# Variants of a minibinder against molybdopterin synthase

The target is the molybdopterin synthase catalytic subunit from Gammaproteobacteria.

Target sequence: MANTAEVIISPQPFDLARMNQAIQESQGESGASVIFTGAVRVSDAEAGLTGMTLEHYPGMTEKQLAQIIGEAKKRWRLNKIYVAHRVGYLKPGEPIVFVGVSGLHRAESFSAAQFIMDYLKQKATFWKKEHYGDKEVWVEAKASDEKAAERWI

Starting binder sequence: SSEAEVEREQDAFLRRFDGPSEDDKRWMTRILRKLADEALKTDIPESLKRRIREAIEELERTLGARALRVLLKLMMQ

Predicted complex (target, then binder):
Amino acid sequence: MANTAEVIISPQPFDLARMNQAIQESQGESGASVIFTGAVRVSDAEAGLTGMTLEHYPGMTEKQLAQIIGEAKKRWRLNKIYVAHRVGYLKPGEPIVFVGVSGLHRAESFSAAQFIMDYLKQKATFWKKEHYGDKEVWVEAKASDEKAAERWI
Amino acid sequence: SSEAEVEREQDAFLRRFDGPSEDDKRWMTRILRKLADEALKTDIPESLKRRIREAIEELERTLGARALRVLLKLMMQ
């Protein structure tokens, strides 16, 4: 499954301003939008991190995100959802993820954005390799992310 | 990305699986086990669940690209 209007998996850096604009332009009768972005933390670079590689199985990642978006649409009345996730090599400070949600009501938009992020961190298949100069270390998902995703069951 | 491009990227991923150390392969396989376990909880045919179960078990035993390819194809259905 390839990228869609709601899902982008990209080996290239994001244009966050353009993505935010797409959410805002879709609002029509929408009263609320929520934008979440995450990036490689600069503080990790102070600890020696020189970069990270995010591996994914092409096609599966897009399918997983489409399924999570579909579940959000079943739970809440939403107007627009746009999810982008970076893959490949990233430097500290680079954006990793964009989640944009618009809807009629503030509470539903916040819930949907949180729902998508919690499941993305736990369920989406990304293998993360951290680089410390020439050394490479695979990193496991954090236990706190697993607990966050469980709240939606 | 076009479907042809996705397929090329999938093949490249599978080729890279043979390069990592055994420890790295075990780590990657633990993530795939989690995915397989989630797929087994869904409403899919029991015959597909059995094939997924067998494929992840074979991958855990062999750490081989052949078992990985089988598992990923089953989970993409």

All structures and binding outcomes here are computed predictions, and none is measured.

## Variant 1: Leu72→Glu

Leu72, in helix 4 of the starting binder, rests against target Tyr57. Replacing it with glutamate is predicted to destabilize the complex. The variant has no reliable bound pose, possibly because a charge is costly to bury beside an aromatic ring. The starting design remains the parent, the best design so far, on which the next variant is built and against which it is judged.

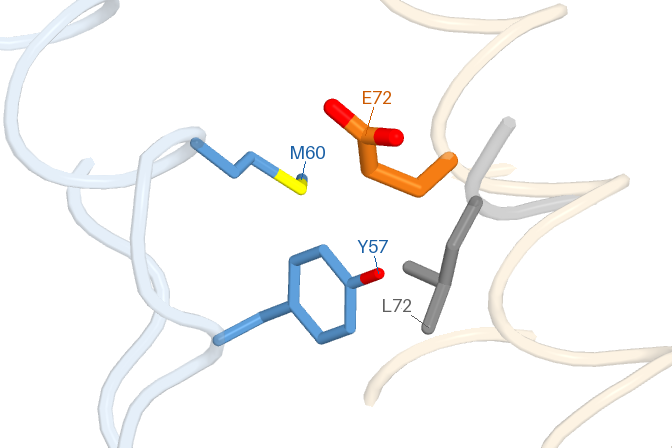
Leu72→Glu near target Tyr57 and Met60, with the old side chain gray, the new one orange and target residues blue. In every panel, a dashed line is a polar contact in that particular model; the text counts only contacts that most of the models share.

## Variant 2: Ser1→Lys

Ser1, at the binder's N-terminus, has no persistent contact with the target. With lysine there, predicted binding is essentially unchanged. Lys1 finds no lasting partner either, probably because the chain end stays in solvent. The mutation is not kept.

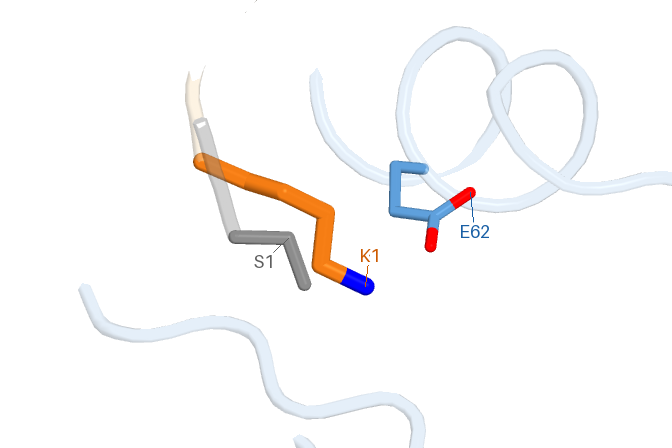
Ser1→Lys and target Glu62, with the old binder superimposed on the new pose.

## Variant 3: Glu9→Ile

In binder helix 1, Glu9 lies against target Pro58. Isoleucine at this position is expected to hurt binding, and the parent stands. The variant cannot be placed on the target with confidence, so contacts offer no explanation. A β-branched side chain may suit this helix less well than glutamate.

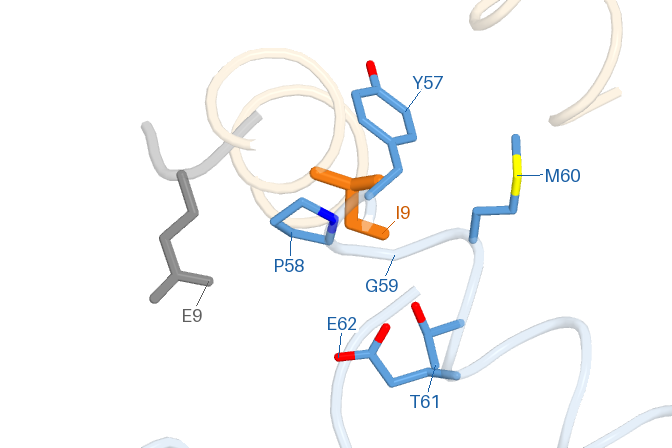
Glu9→Ile, overlaid on the parent's pose, with target residues Tyr57 through Glu62.

## Variant 4: Phe13→Val

Valine replaces binder Phe13, whose ring extends from helix 1 to target His56, Tyr57 and Trp127. The modelled interface deteriorates sharply, and no dependable pose emerges. Valine is probably too short to cover the surface that the ring spans. Phe13 stays.

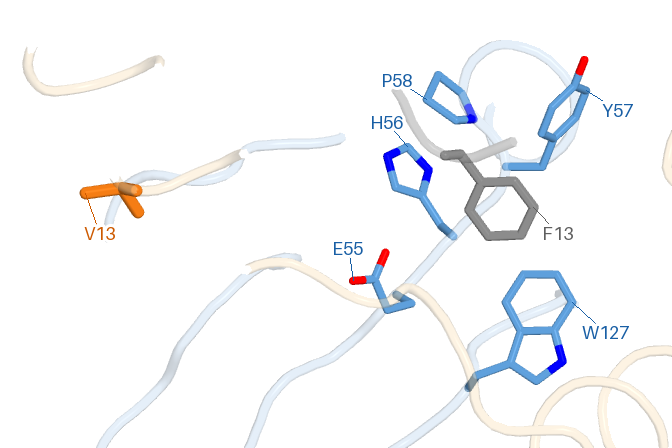
Phe13→Val, overlaid on the parent's pose, with target Glu55, His56, Tyr57, Pro58 and Trp127.

## Variant 5: Asp24→Leu and Gln77→Glu

Asp24 in binder helix 2 touches target Trp138 and hydrogen-bonds to it, while the binder's C-terminal Gln77 only grazes target Lys63. Together, the mutations leave predicted binding about the same. Leu24 keeps the packing without the hydrogen bond, and Glu77 remains at the fringe of Lys63. Nonpolar contact may offset the lost bond, though the two mutations cannot be judged separately. Neither is carried forward.

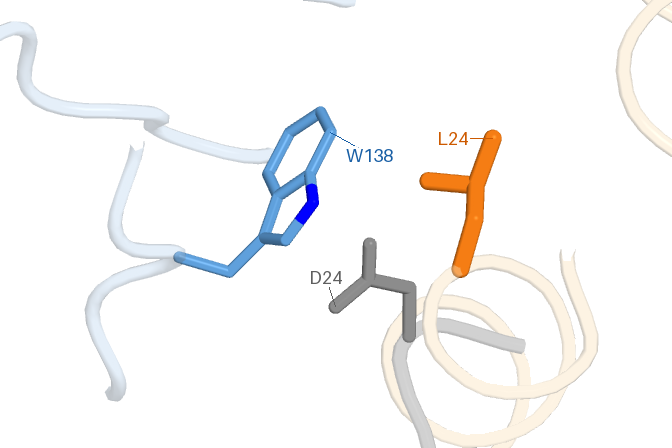
Asp24→Leu beside target Trp138.

## Variant 6: Gln10→Ile and Trp27→Phe

Binder Gln10, in helix 1, contacts target Tyr57 and Pro58 and hydrogen-bonds to the Pro58 backbone. Binder Trp27, in helix 2, lies along target Trp138, Val139 and Glu140. The double mutation is predicted to impair binding and is dropped. Its pose is uncertain. Isoleucine cannot form the side-chain hydrogen bond and phenylalanine offers a smaller ring, so either or both could be responsible.

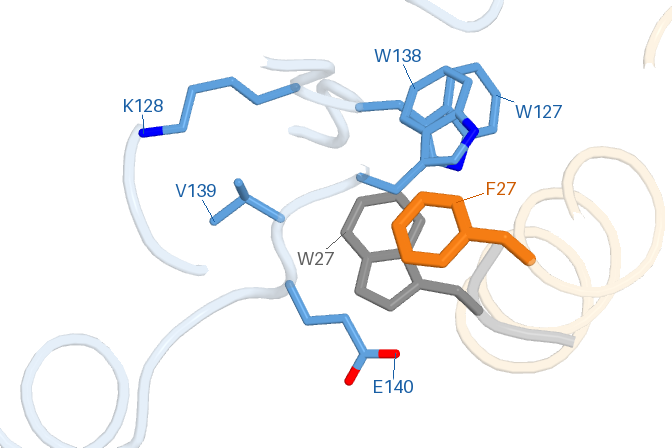
Trp27→Phe with target Trp127, Lys128, Trp138, Val139 and Glu140.

## Variant 7: Val6→Asp

Val6, early in binder helix 1, touches target Ala2. An aspartate here is predicted to destabilize the complex, so valine is retained. No trustworthy pose is available to show why. One possibility is that a carboxylate fits poorly where a small nonpolar group meets the target.

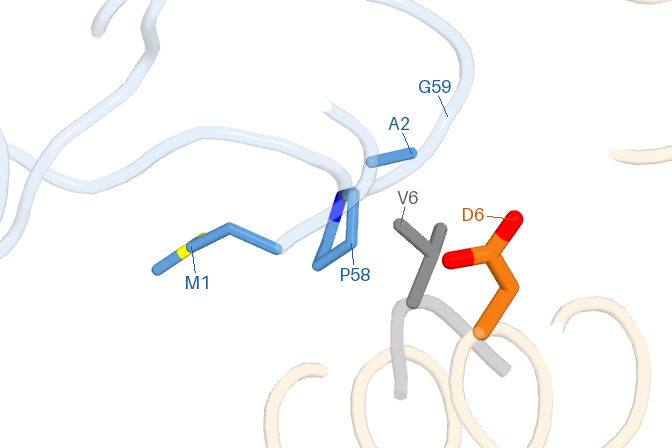
Val6→Asp with target Met1, Ala2, Pro58 and Gly59.

## Variant 8: Met75→Trp

Met75 in binder helix 4 sits against target Met60. With tryptophan in its place, the modelled interface is neither better nor worse overall. Trp75 still meets Met60, while the salt bridge between binder Glu38 and target Lys123 disappears. The position seems to accept extra bulk without profiting from it, and the parent is unchanged.

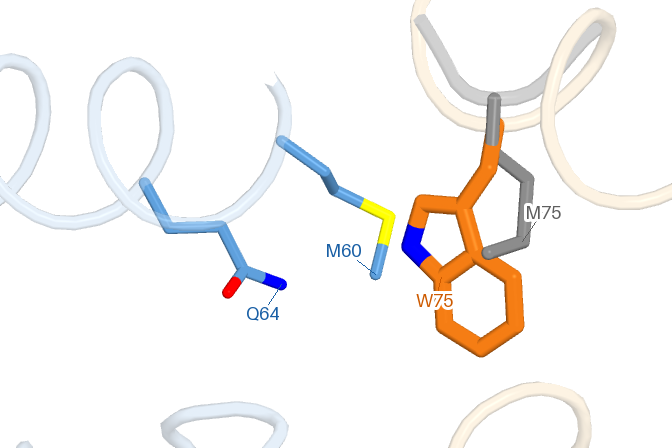
Met75→Trp near target Met60 and Gln64.

## Variant 9: Phe13→Tyr

This mutation adds a hydroxyl to binder Phe13, the ring that contacts target His56, Tyr57 and Trp127. It is expected to hurt binding badly and is discarded. The binder has no well-defined placement, perhaps because the hydroxyl lacks room or a hydrogen-bond partner. Taken with the valine result, this suggests a site that is selective about both shape and polarity.

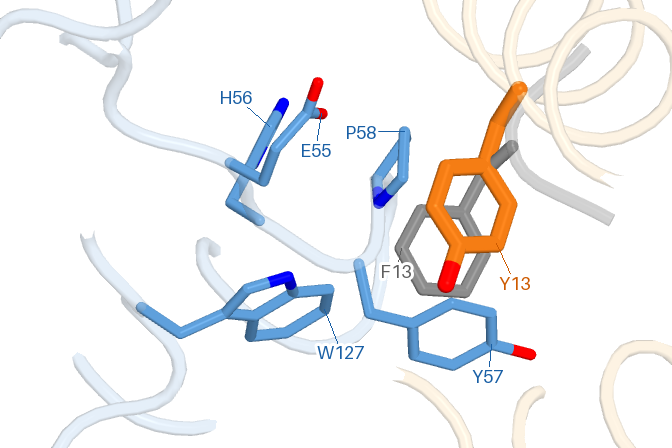
Phe13→Tyr with target Glu55, His56, Tyr57, Pro58 and Trp127.

## Variant 10: Trp27→Arg and Leu72→Pro

In the parent, Trp27 covers target Trp138, Val139 and Glu140, and Leu72 meets target Tyr57. The modelled interface deteriorates when both are mutated, and the new contacts cannot be read reliably. Arginine trades a broad ring for a flexible charged chain, and proline may distort helix 4, but their shares of the loss are unknown. Both are set aside.

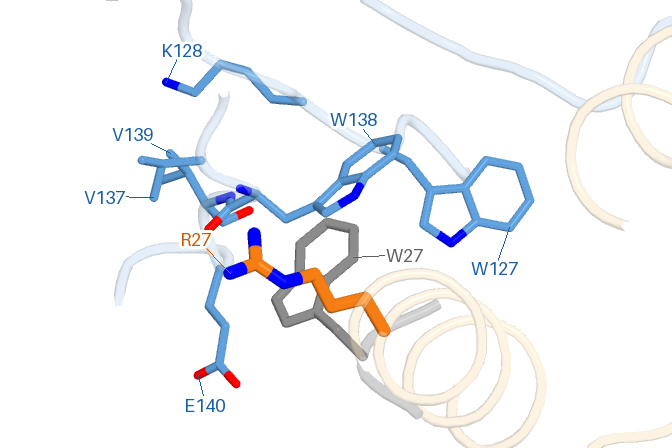
Trp27→Arg, overlaid on the parent's pose, with target Trp127, Lys128 and Val137 through Glu140.

## Variant 11: Leu14→Gly and Glu38→Pro

Leu14 in binder helix 1 makes no consistent target contact, whereas Glu38 in helix 2 forms a salt bridge with target Lys123. The pair of mutations is predicted to impair binding severely, so the parent stands. No convincing pose results. Glycine and proline both tend to weaken helices, making damage to the fold plausible. The salt bridge alone is a less likely cause, since Met75→Trp loses it with no evident penalty.

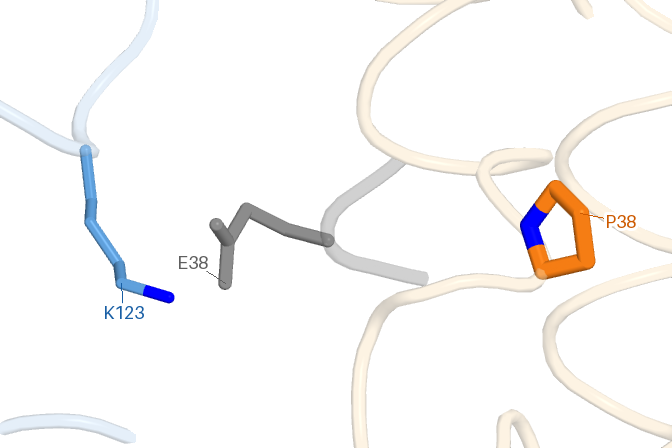
Glu38→Pro, overlaid on the parent's pose, with target Lys123.

## Variant 12: Leu72→Met

Methionine replaces binder Leu72, the helix 4 residue resting against target Tyr57. The mutation is predicted to stabilize the complex. Met72 keeps Tyr57 and also reaches target Met60. Elsewhere, binder Met28 gains contact with target Trp138, and binder Leu35 with target Met60. A longer, flexible side chain that stays nonpolar, unlike glutamate, may let the helices settle more closely on this patch. This variant becomes the parent.

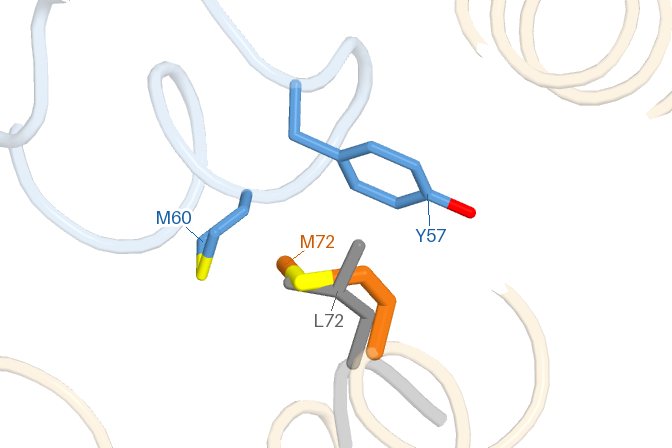
Leu72→Met near target Tyr57 and Met60.

## Variant 13: Leu14→Trp

Binder Leu14, in helix 1, has no stable partner on the target. Changing it to tryptophan is predicted to destabilize the complex greatly. The pose becomes uncertain, and interface contacts do not account for the loss. Leucine may support the binder's own packing, which a bulky indole could disturb, a reading that also fits the variant containing Gly14. Leu14 is kept.

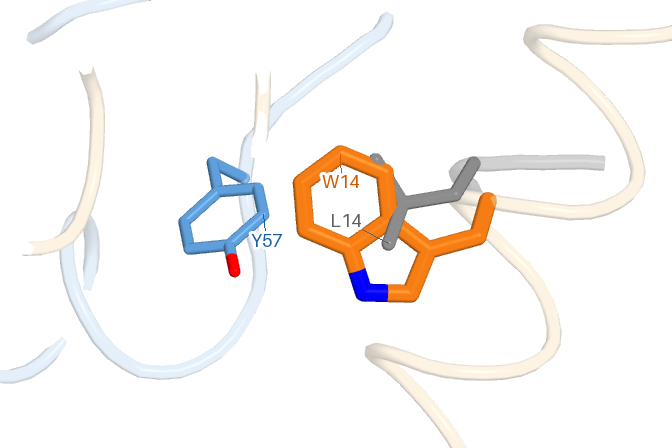
Leu14→Trp with target Tyr57.

## Variant 14: Ile31→Gln

Ile31 in binder helix 2 leans on target Trp127. With glutamine in its place, the modelled interface improves greatly. Gln31 still lies against Trp127, and the contact changes occur nearby. Binder Trp27 gains a hydrogen bond to target Glu140 and leaves target Val139, while the backbone hydrogen bond between binder Met28 and target Trp127 is lost. Removing the β-branch may allow helix 2 to seat differently, although these exchanges do not clearly explain so large a gain. The new parent carries Gln31 and Met72.

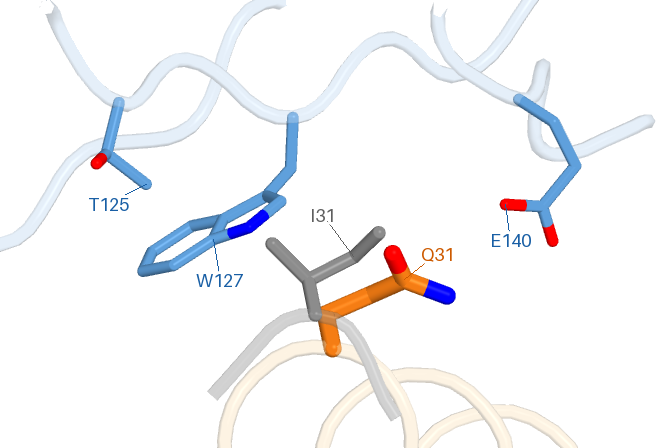
Ile31→Gln with target Thr125, Trp127 and Glu140.

## Variant 15: Met76→Glu and Gln77→Trp

Met76 in binder helix 4 nestles against target Tyr57, Gly59 and Met60 and has a backbone hydrogen bond to target Lys63, which binder Gln77 merely brushes. Mutating both is expected to hurt binding substantially. Glu76 retains the backbone bond but none of the packing, and Trp77 makes only glancing contact with Lys63. Loss of the methionine's nonpolar contacts is the likelier cause, though it is not isolated here. Neither mutation is adopted.

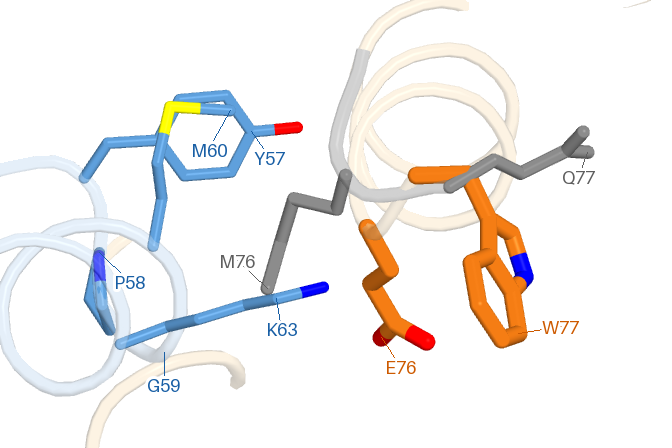
Met76→Glu and Gln77→Trp with target Tyr57, Pro58, Gly59, Met60 and Lys63.

## Variant 16: Trp27→Phe and Met76→Glu

The parent's Trp27 now contacts target Trp127 and Trp138 and hydrogen-bonds to target Glu140. Its Met76 covers target Tyr57, Gly59 and Met60, with a backbone bond to Lys63. This combination is predicted to impair binding severely and is not kept.

Phe27 touches both tryptophans and target Val139 but cannot donate the hydrogen bond. Glu76 only skims Tyr57 and Lys63, and binder Phe13 loses a contact with target Glu55. The large losses in both Glu76 variants cast suspicion on that mutation, but Phe27 may contribute.

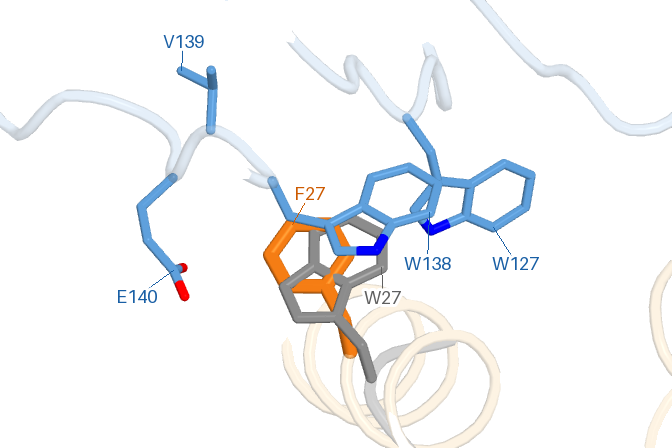
Trp27→Phe with target Trp127, Trp138, Val139 and Glu140.

## Variant 17: Pro20→Trp and Leu32→Phe

Pro20, in the binder loop before helix 2, has no sustained target contact, and Leu32, within that helix, touches target Trp127. The two mutations together are predicted to improve binding.

Trp20 reaches target Glu55 and Trp138, while Phe32 spans target Tyr57 and Trp127. Binder Leu35 also gains Tyr57 and Trp127, and binder Val6 shifts from target Ala2 to Gly59. In exchange, binder Gln10 loses target Tyr57 and binder Phe13 loses target His56. The added rings probably cover the target's aromatic surface more fully, though neither can be credited alone. Both are carried forward.

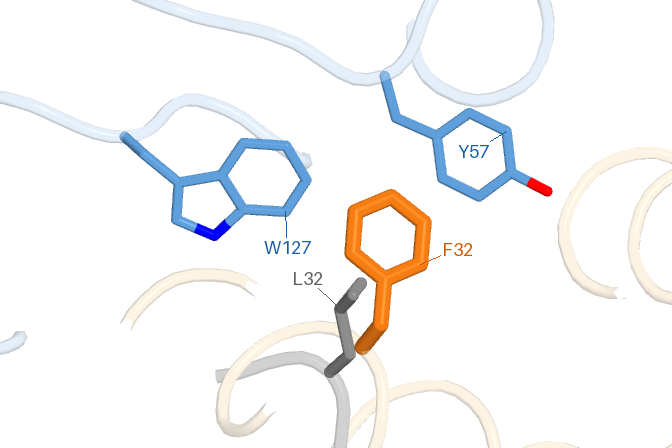
Leu32→Phe with target Tyr57 and Trp127.

## The resulting design

Variant 17 is the best overall, combining Pro20→Trp, Ile31→Gln, Leu32→Phe and Leu72→Met. It is predicted to bind far better than the starting design, and its interface is modelled with confidence.

Final binder sequence: SSEAEVEREQDAFLRRFDGWSEDDKRWMTRQFRKLADEALKTDIPESLKRRIREAIEELERTLGARALRVLMKLMMQ

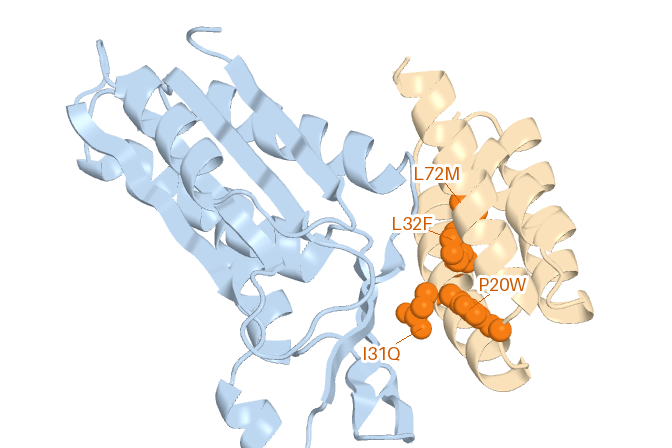
The whole final complex, with the target pale blue, the binder pale orange and the side chains that differ from the start as orange spheres.

## What this target wants from a binder

The predictions favor broad aromatic and nonpolar coverage of target Tyr57, Trp127 and Trp138. Binder Phe32 and Leu35 bridge Tyr57 and Trp127, binder Trp27 and Met28 meet both tryptophans, and binder Trp20 extends the coverage to Trp138 and Glu55. At binder position 31, glutamine is strongly favored over isoleucine, so greater hydrophobicity is not always preferred.

Around target Tyr57 through Met60, the models favor flexible nonpolar side chains from helix 4, with methionine at 72 and 76 and either methionine or tryptophan at 75. From helix 1, Val6 and Glu9 touch the same target loop. Position 13, which ends up against target Glu55 and Pro58, strongly prefers phenylalanine to valine or tyrosine.

Polar contacts border this surface in the final model. Binder Gln10 hydrogen-bonds to the target Pro58 backbone and binder Trp27 to target Glu140, while binder Arg16 and Asp24 pair with target Glu55 and Lys129, respectively. Their individual value is not established. Binder Glu9 and Asp24 also lie near like charges, target Glu62 and Glu136, yet the earlier variants with nonpolar replacements bring no predicted gain.

The predictions argue against acidic residues at binder positions 6 and 72, and probably 76, as well as isoleucine at 9 and tryptophan at 14. Replacing Trp27 or putting glycine or proline into the helices also looks unfavorable, although that evidence comes only from paired mutations.